# Reading Side-Chain Changes in a Nanobody Bound to a DUF4325 Domain-Containing Protein

The target is a DUF4325 domain-containing protein from Pedobacter kyungheensis. The surface the binder covers combines a helix with neighbouring strands. The helix offers Lys30, Met34, Glu35, Phe37, Ser38 and Arg39. The strands add Phe5, Phe56, Glu58, Cys67, Gly68, Arg69 and Leu70, and Pro44 sits in a loop at the edge. The middle is largely hydrophobic, with charged residues around it.

Target sequence: MDMRFTITVSLQGPGEKKTTYGRFCIGDDKNIAMEIFSRLSGKPENDSGFALIMEFFEEVMGLPVPCGRLYCALGELKENIAFISKEIFRIANLENKDIAPLS

The binder is a nanobody, which reaches the target through three loops, CDR1, CDR2 and CDR3. Its residues are numbered sequentially along the chain.

Starting binder sequence: QVQLVESGGGLVQVGGSLRLSCVVSGSDFATKLVGWYRQAPGKRREMVADILYPSFTDYAGSVKGRFTISRDNAKKTSYLQMNNVKPEDTGVYYCRLLGPHEYWGQGTQVTVSS

Computed backbone of the complex, before any changes:
């Protein structure tokens, strides 16, 4: 599984370091990864003391480079995770075309 | 009432330059993917360039090195700078705004003449 593009889920309290709780590997196709992240719901800026954060990363020369960030409400995170999970499954099926899609 | 309005299309000579603009109204802009697509007569609409952040872009192989996509979030505007245009660049150019929902503009015609 290629890890060039990832989306992380993190929590940050007031005055605290960000703690990452989840990571989705979404492949090595830049255009597909950009489209997946763009469809997520959230805000560009945090307006509260606690932040539920989804971040988009590209691995460049072995290092994660931040490419986007969204601040999410809990409901938005739930919907975003469901969407990402479906897209990861769809991509995995396309890459293994010797087997019929699960549709 | 989200609207995308493309402008800047027209007639351009082979090897020339043209700058397209896409102005977005009625929507947040900064977190969304902006794309430029084109459609020639009798062909499918194809991606030309995408931009998520000023430094995070993607291009179709046929335009790489000749076209540059950019965005100005304060003006809710994306630009497509087309340099060294070729006859195969002729078509209707569409702006796409992609977030949780997808929106398209009406298109602007670009015609490359020799």
């Amino acid at each position: 599984m290629d890890m060039r593009f990832t989306i992380t889920v993190s929590l940050q309290g007031p005055g605290e370091k960000k703690t990452t709780y989840g990571r989705f590997c979404i492949g090595d196709d830049k255009n597909i990864a950009m489209e997946i992240f763009s469809r997520l719901s959230g805000k560009p800026e945090n307006d509260s003391g606690f932040a539920l954060i989804m971040e988009f990363f590209e691995e460049v020369m072995g290092l994660p480079v931040p490419c986007g960030r969204l601040y999410c409400a809990l409901g938005e995170l739930k919907e975003n995770i469901a969407f990402i999970s479906k897209e990861i499954f769809r991509i995995a099926n396309l890459e293994n075309k010797d087997i019929a899609p699960l549709s | 009432q989200v609207q995308l309005v493309e402008s800047g299309g027209g007639l351009v000579q082979v090897g020339g330059s043209l700058r397209l603009s896409c102005v977005v109204s009625g929507s947040d802009f900064a977190t969304k993917l902006v794309g430029w697509y084109r459609q020639a007569p009798g062909k499918r609409r194809e991606m030309v360039a995408d931009i998520l952040y000023p430094s995070f872009t993607d291009y179709a192989g046929s335009v790489k090195g000749r076209f540059t996509i950019s965005r100005d979030n304060a003006k809710k505007t994306s630009y497509l700078q087309m340099n060294n245009v070729k006859p195969e660049d002729t078509g209707v150019y569409y702006c796409r705004l992609l977030g949780p929902h997808e929106y398209w503009g009406q298109g602007t015609q670009v015609t490359v003449s020799s």

Everything here is computed, not measured: a structure prediction model supplies the complexes, and each effect comes from comparing its interface scores. Each candidate changes the running best, which is replaced only when a candidate is predicted to be better.

1. Position 56 lies in CDR2. For binding to the target, is the Phe56Tyr variant an upgrade or a downgrade? Result: A predicted upgrade, and Tyr56 is carried forward. The binder's Phe56 sits among target residues Phe5, Lys30, Met34, Phe56, Glu58 and Cys67. Tyr56 keeps the contacts with Lys30, Met34, Phe56 and Cys67, and forms a hydrogen bond to Glu58. A likely reason is that tyrosine keeps the aromatic ring while its hydroxyl gives the acidic neighbour a polar partner.

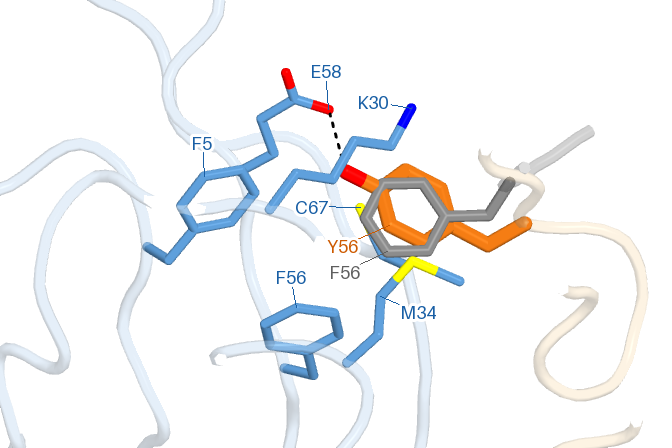
Close-up of Phe56Tyr, with the old side chain in gray, the new one in orange and target residues Phe5, Lys30, Met34, Phe56, Glu58 and Cys67 in blue. Each close-up shows one of several predicted models, with close polar atoms joined by dashes; some don't hold up in repeat predictions, and the text doesn't count them.

2. Position 98 lies in CDR3. Is the Leu98Glu variant predicted to strengthen or weaken binding to the target? Result: Predicted to weaken it, by a large margin, so Leu98 stays. Leucine rests against the target's Glu35 and Arg39. Glutamate gains a salt bridge with Arg39 but puts its negative charge close to that of Glu35. The repulsion, together with the loss of a hydrophobic side chain, probably outweighs the new salt bridge.

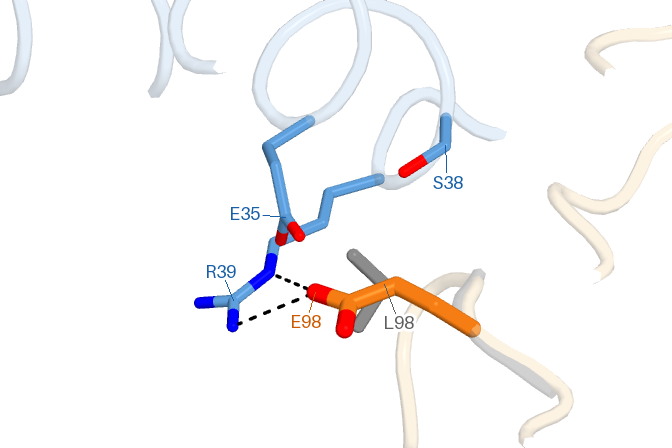
Close-up of Leu98Glu with target residues Glu35, Ser38 and Arg39.

3. I wonder if you could help me understand the effect of Tyr56Asn, a change in CDR2, on how well the binder recognises the target. Result: Predicted recognition suffers badly, and Tyr56 is kept. Tyrosine touches the target's Lys30, Met34, Phe56 and Cys67 and hydrogen-bonds to Glu58. Asparagine retains only Met34 and Cys67. Nearby, the binder's Asp58 also loses its contacts with Lys30 and Met34. Asparagine is probably too small, and has no ring, to fill the space tyrosine occupied.

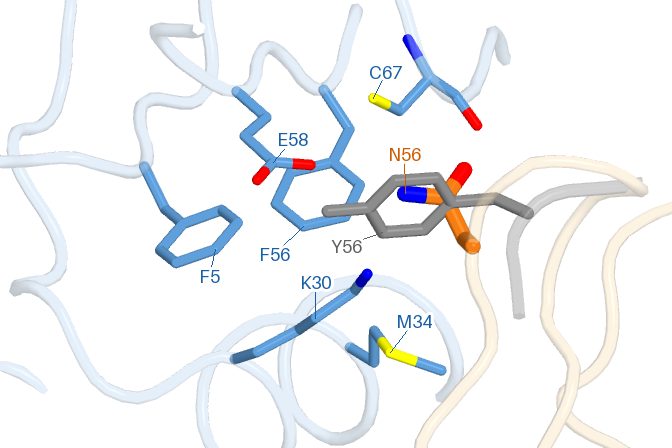
Close-up of Tyr56Asn with target residues Phe5, Lys30, Met34, Phe56, Glu58 and Cys67.

4. I was wondering whether you might tell me if the Pro100Arg change, in CDR3, makes this binder a weaker binder of the target. Result: Not weaker; stronger, by prediction, and Arg100 joins Tyr56 in the running best. Proline's one listed contact is with the target's Arg39. Arginine gives that up, forming a salt bridge with Glu79 and a hydrogen bond to Ser41 instead. The gain plausibly comes from pairing a positive side chain with an acidic target residue that had no listed partner.

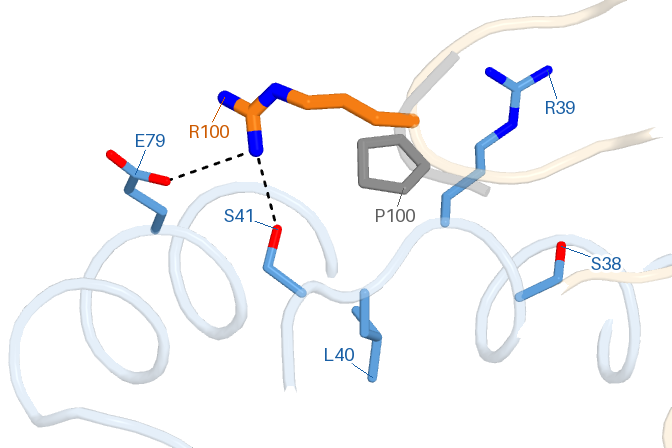
Close-up of Pro100Arg with target residues Ser38, Arg39, Leu40, Ser41 and Glu79.

5. Is binding to the target enhanced by the Leu98Ile variant, which alters CDR3? Result: No, predicted binding is diminished, and Leu98 stays. Both side chains touch the target's Glu35 and Arg39, but the hydrogen bond from residue 98's backbone to Ser38 is no longer seen. The binder's Leu52 also loses Met34 and Phe37. Isoleucine is just as hydrophobic but branches closer to the backbone, so a difference in shape may be what disturbs the fit.

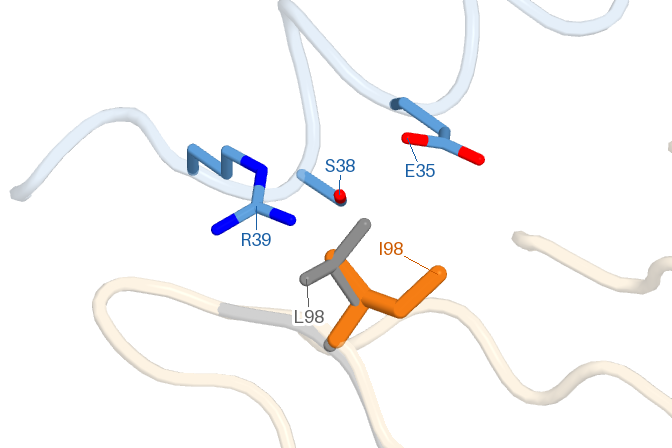
Close-up of Leu98Ile with target residues Glu35, Ser38 and Arg39.

6. Position 52 lies in CDR2. For binding to the target, is the Leu52Phe variant an upgrade or a downgrade? Result: A large predicted downgrade; Leu52 is retained. Leucine reaches the target's Met34, Phe37, Ser38 and Phe56, and phenylalanine keeps all but Met34. Neighbours suffer too: the binder's Leu33 loses Glu35, and its Tyr53 loses Phe37. The larger ring may be too bulky for this part of the interface, even though it is hydrophobic.

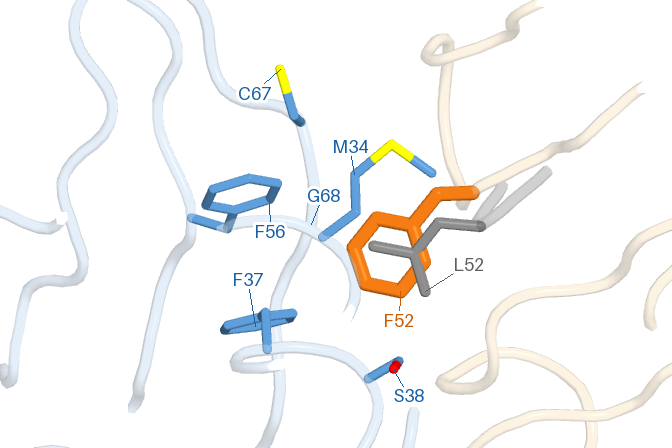
Close-up of Leu52Phe with target residues Met34, Phe37, Ser38, Phe56, Cys67 and Gly68.

7. Leu98Glu returns, now with Arg100 present in the same CDR3 loop. Is this variant predicted to strengthen or weaken binding to the target? Result: Predicted to weaken it, again by a large margin, so Leu98 remains. Glutamate once more forms a salt bridge with the target's Arg39 while crowding the like-charged Glu35. The backbone hydrogen bond to Ser38 disappears, and the binder's Leu33 and Leu52 both lose Met34. The same inference holds: an acidic side chain suits this spot poorly, with or without Arg100.

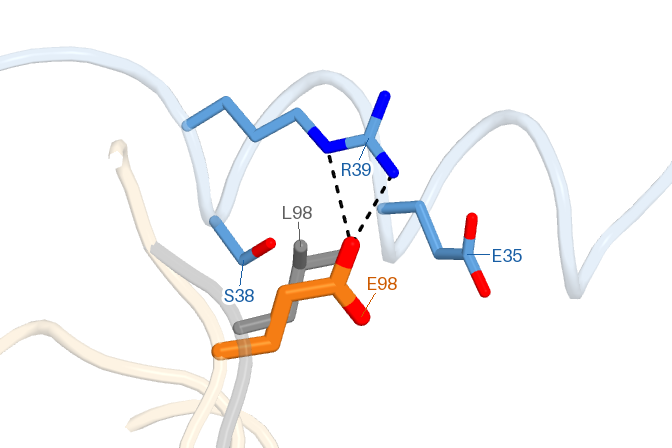
Close-up of Leu98Glu, in the binder carrying Arg100, with target residues Glu35, Ser38 and Arg39.

8. I wonder if you could help me understand the effect of Leu52Gln, in CDR2, on how well the binder recognises the target. Result: Predicted recognition suffers, and Leu52 stays. Of leucine's four target contacts, Met34, Phe37, Ser38 and Phe56, glutamine keeps only Phe37. The binder's Tyr53 also loses Phe37 and Cys67. A polar side chain probably gains little in such a hydrophobic setting, and no new hydrogen bond appears to compensate.

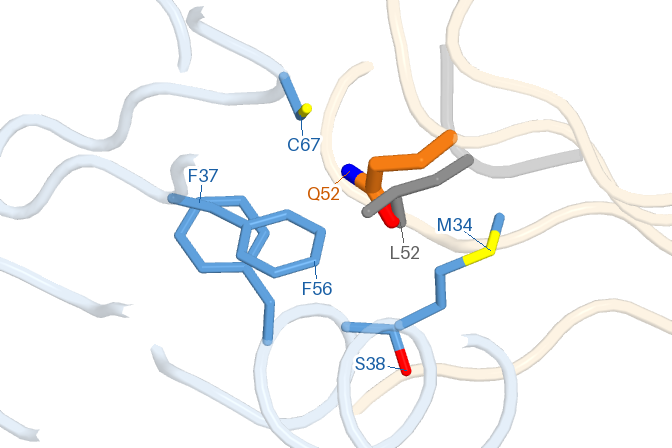
Close-up of Leu52Gln with target residues Met34, Phe37, Ser38, Phe56 and Cys67.

9. I was wondering whether you might tell me if the Arg96Lys change, in CDR3, makes this binder a weaker binder of the target. Result: Yes, a weaker binder, by prediction, so Arg96 is kept. The contacts do not explain this. Lysine preserves the salt bridge with the target's Glu35 and no longer sits close to the like-charged Arg39. The binder's Glu102 even gains a salt bridge with Arg39. On paper the swap looks harmless, yet the prediction favors arginine.

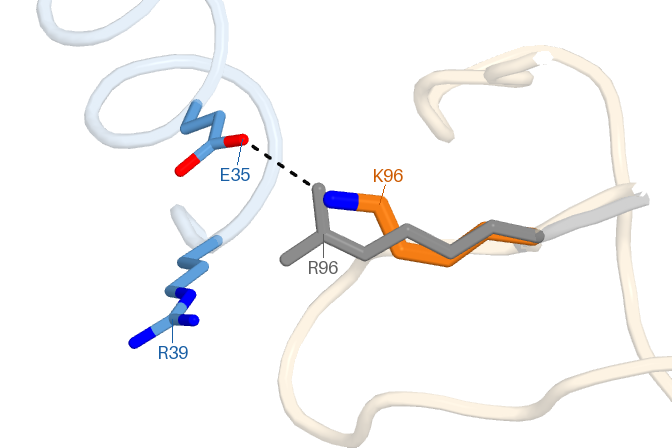
Close-up of Arg96Lys with target residues Glu35 and Arg39.

10. Is binding to the target enhanced by the Gly99Lys variant, another change in CDR3? Result: No, predicted binding is diminished, and Gly99 stays. Both residues make only marginal contact with the target's Ser38 and Arg39. Elsewhere, the binder's Lys32 gains hydrogen bonds to the backbones of Ser38 and Leu40, while Leu52 loses Met34 and Tyr53 loses Phe37. One possible reason is that the added positive charge is unwelcome near Arg39, but the contacts leave this uncertain.

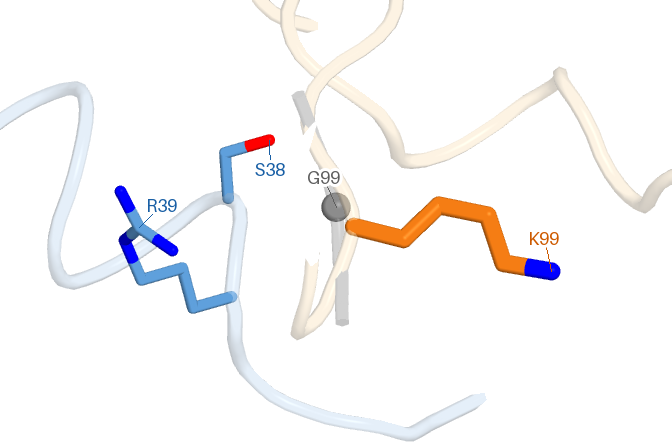
Close-up of Gly99Lys with target residues Ser38 and Arg39.

11. For binding to the target, is the Leu98Phe variant, in CDR3, an upgrade or a downgrade? Result: A predicted downgrade; Leu98 is retained. Phenylalanine reproduces leucine's own contacts, touching the target's Glu35 and Arg39 and keeping the backbone hydrogen bond to Ser38. The losses lie in CDR2, where the binder's Leu52 gives up Met34 and Tyr53 gives up Phe37. The bulkier ring may shift the binder slightly, at the expense of those neighbours.

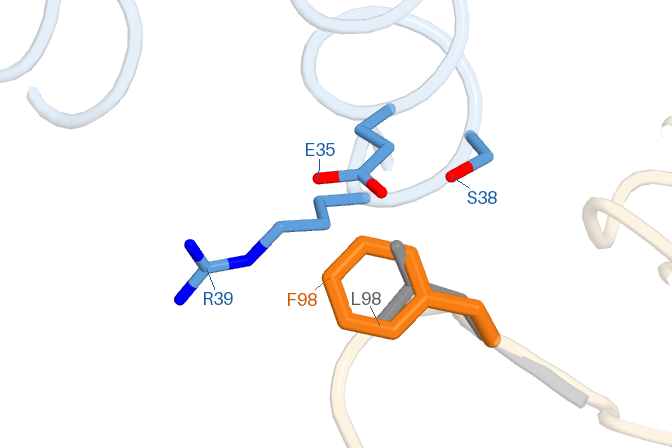
Close-up of Leu98Phe with target residues Glu35, Ser38 and Arg39.

12. Is the Leu98Asn variant, at the same CDR3 position, predicted to strengthen or weaken binding to the target? Result: Predicted to weaken it, so Leu98 stays. Asparagine makes a hydrogen bond to the target's Glu35 but loses the contact with Arg39 and the backbone hydrogen bond to Ser38. The binder's Leu52 also loses Met34, and Tyr53 loses Phe37 and Cys67. A single polar contact probably cannot replace leucine's hydrophobic bulk.

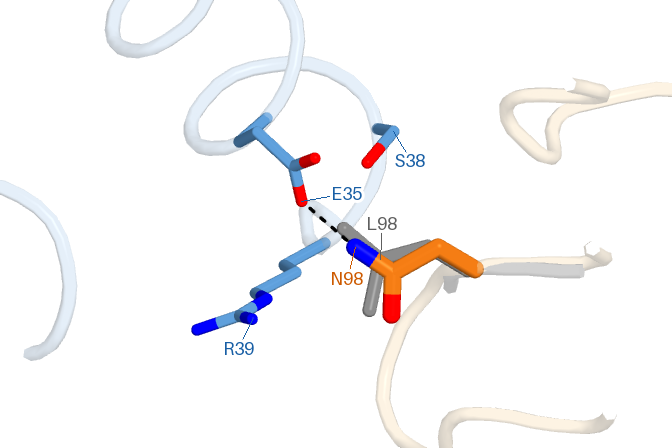
Close-up of Leu98Asn with target residues Glu35, Ser38 and Arg39.

13. I wonder if you could help me understand the effect of Leu52Tyr, in CDR2, on how well the binder recognises the target. Result: Predicted recognition suffers badly, and Leu52 is kept. Tyrosine holds on to the target's Phe37 and Ser38 and reaches Gly68, but loses Met34 and Phe56. The binder's Tyr53 loses all its listed contacts: Phe37, Cys67 and Gly68. The new side chain is probably large enough to displace its neighbour.

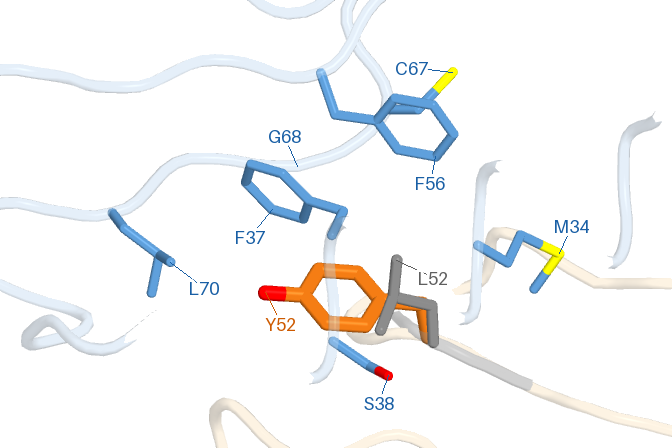
Close-up of Leu52Tyr with target residues Met34, Phe37, Ser38, Phe56, Cys67, Gly68 and Leu70.

14. I was wondering whether you might tell me if the Tyr53Phe change, in CDR2, makes this binder a weaker binder of the target. Result: Not weaker; stronger, by prediction, and Phe53 joins Tyr56 and Arg100 in the running best. Tyrosine touches the target's Phe37, Cys67 and Gly68. Phenylalanine keeps all three and adds Phe56. In the running best, tyrosine's hydroxyl has no listed hydrogen bond to the target, so removing it probably costs little in this hydrophobic setting.

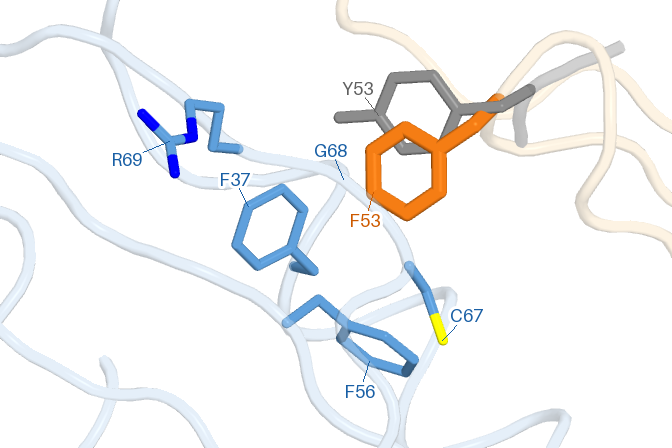
Close-up of Tyr53Phe with target residues Phe37, Phe56, Cys67, Gly68 and Arg69.

15. Position 31 lies in CDR1. Is binding to the target enhanced by the Thr31Met variant? Result: No, predicted binding is essentially unaltered, and Thr31 stays in the running best. Threonine and methionine touch the same target residues: Lys43, Pro44 and Leu70. Methionine is longer and more hydrophobic, but it reaches nothing new, which fits the neutral prediction.

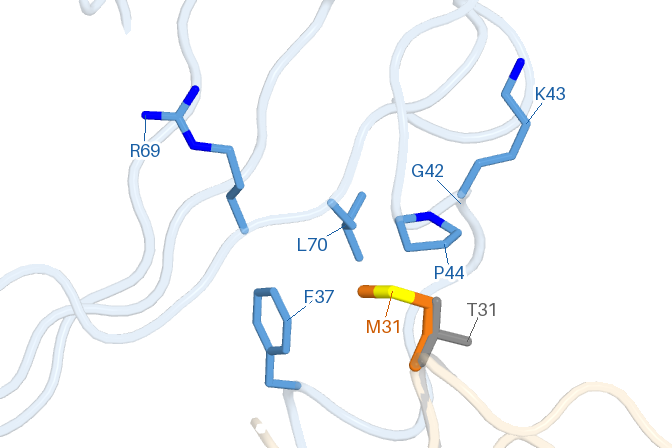
Close-up of Thr31Met with target residues Phe37, Gly42, Lys43, Pro44, Arg69 and Leu70.

16. For binding to the target, is the Phe53Leu variant, in CDR2, an upgrade or a downgrade? Result: A predicted downgrade, so Phe53 is kept. Phenylalanine touches the target's Phe37, Phe56, Cys67 and Gly68, whereas leucine retains only Cys67. The binder's Leu52 regains Phe56 but loses Met34. Leucine is hydrophobic too, so what is missing is probably the size and flat aromatic surface of the ring.

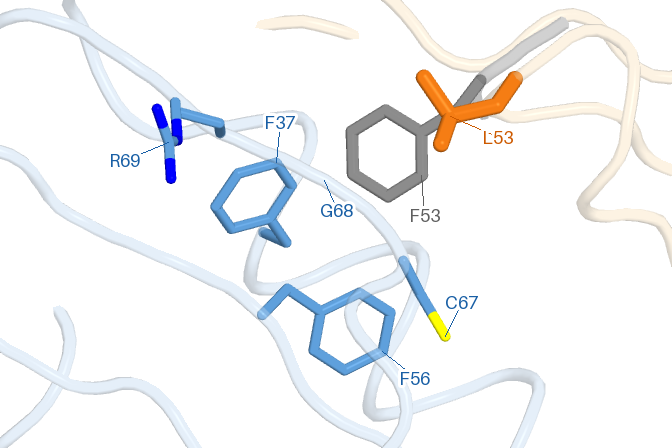
Close-up of Phe53Leu with target residues Phe37, Phe56, Cys67, Gly68 and Arg69.

The overall best design carries Phe56Tyr, Pro100Arg and Tyr53Phe, and is predicted to bind far better than the starting binder.

Final binder sequence: QVQLVESGGGLVQVGGSLRLSCVVSGSDFATKLVGWYRQAPGKRREMVADILFPSYTDYAGSVKGRFTISRDNAKKTSYLQMNNVKPEDTGVYYCRLLGRHEYWGQGTQVTVSS

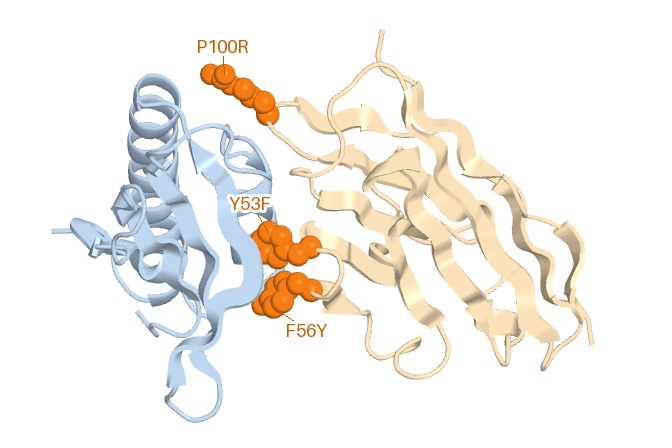
The whole final complex, with the target in pale blue, the binder in pale orange and the side chains that differ from the start as orange spheres.

What does this target want from a binder? The predictions favor a hydrophobic centre with well-placed polar partners at its edges. At position 52, leucine is preferred: phenylalanine, tyrosine and glutamine all lose Met34 and fare worse. Position 53 wants an aromatic ring, with phenylalanine ahead of tyrosine and leucine behind. Position 56 wants a ring with a hydroxyl, which can meet both the hydrophobic residues and Glu58.

In CDR3, leucine is the best residue tried at position 98. Avoid glutamate there above all, since it sits close to Glu35. Arginine at position 100 suits Glu79, and arginine at 96 is favored over lysine for reasons the contacts do not reveal. Glycine at 99 is better left alone than replaced by lysine. Position 31 tolerates either threonine or methionine. Leu33, Asp50, Thr57 and Asp58 also touch the target in the final model, but no changes were tried there, so their preferences remain open.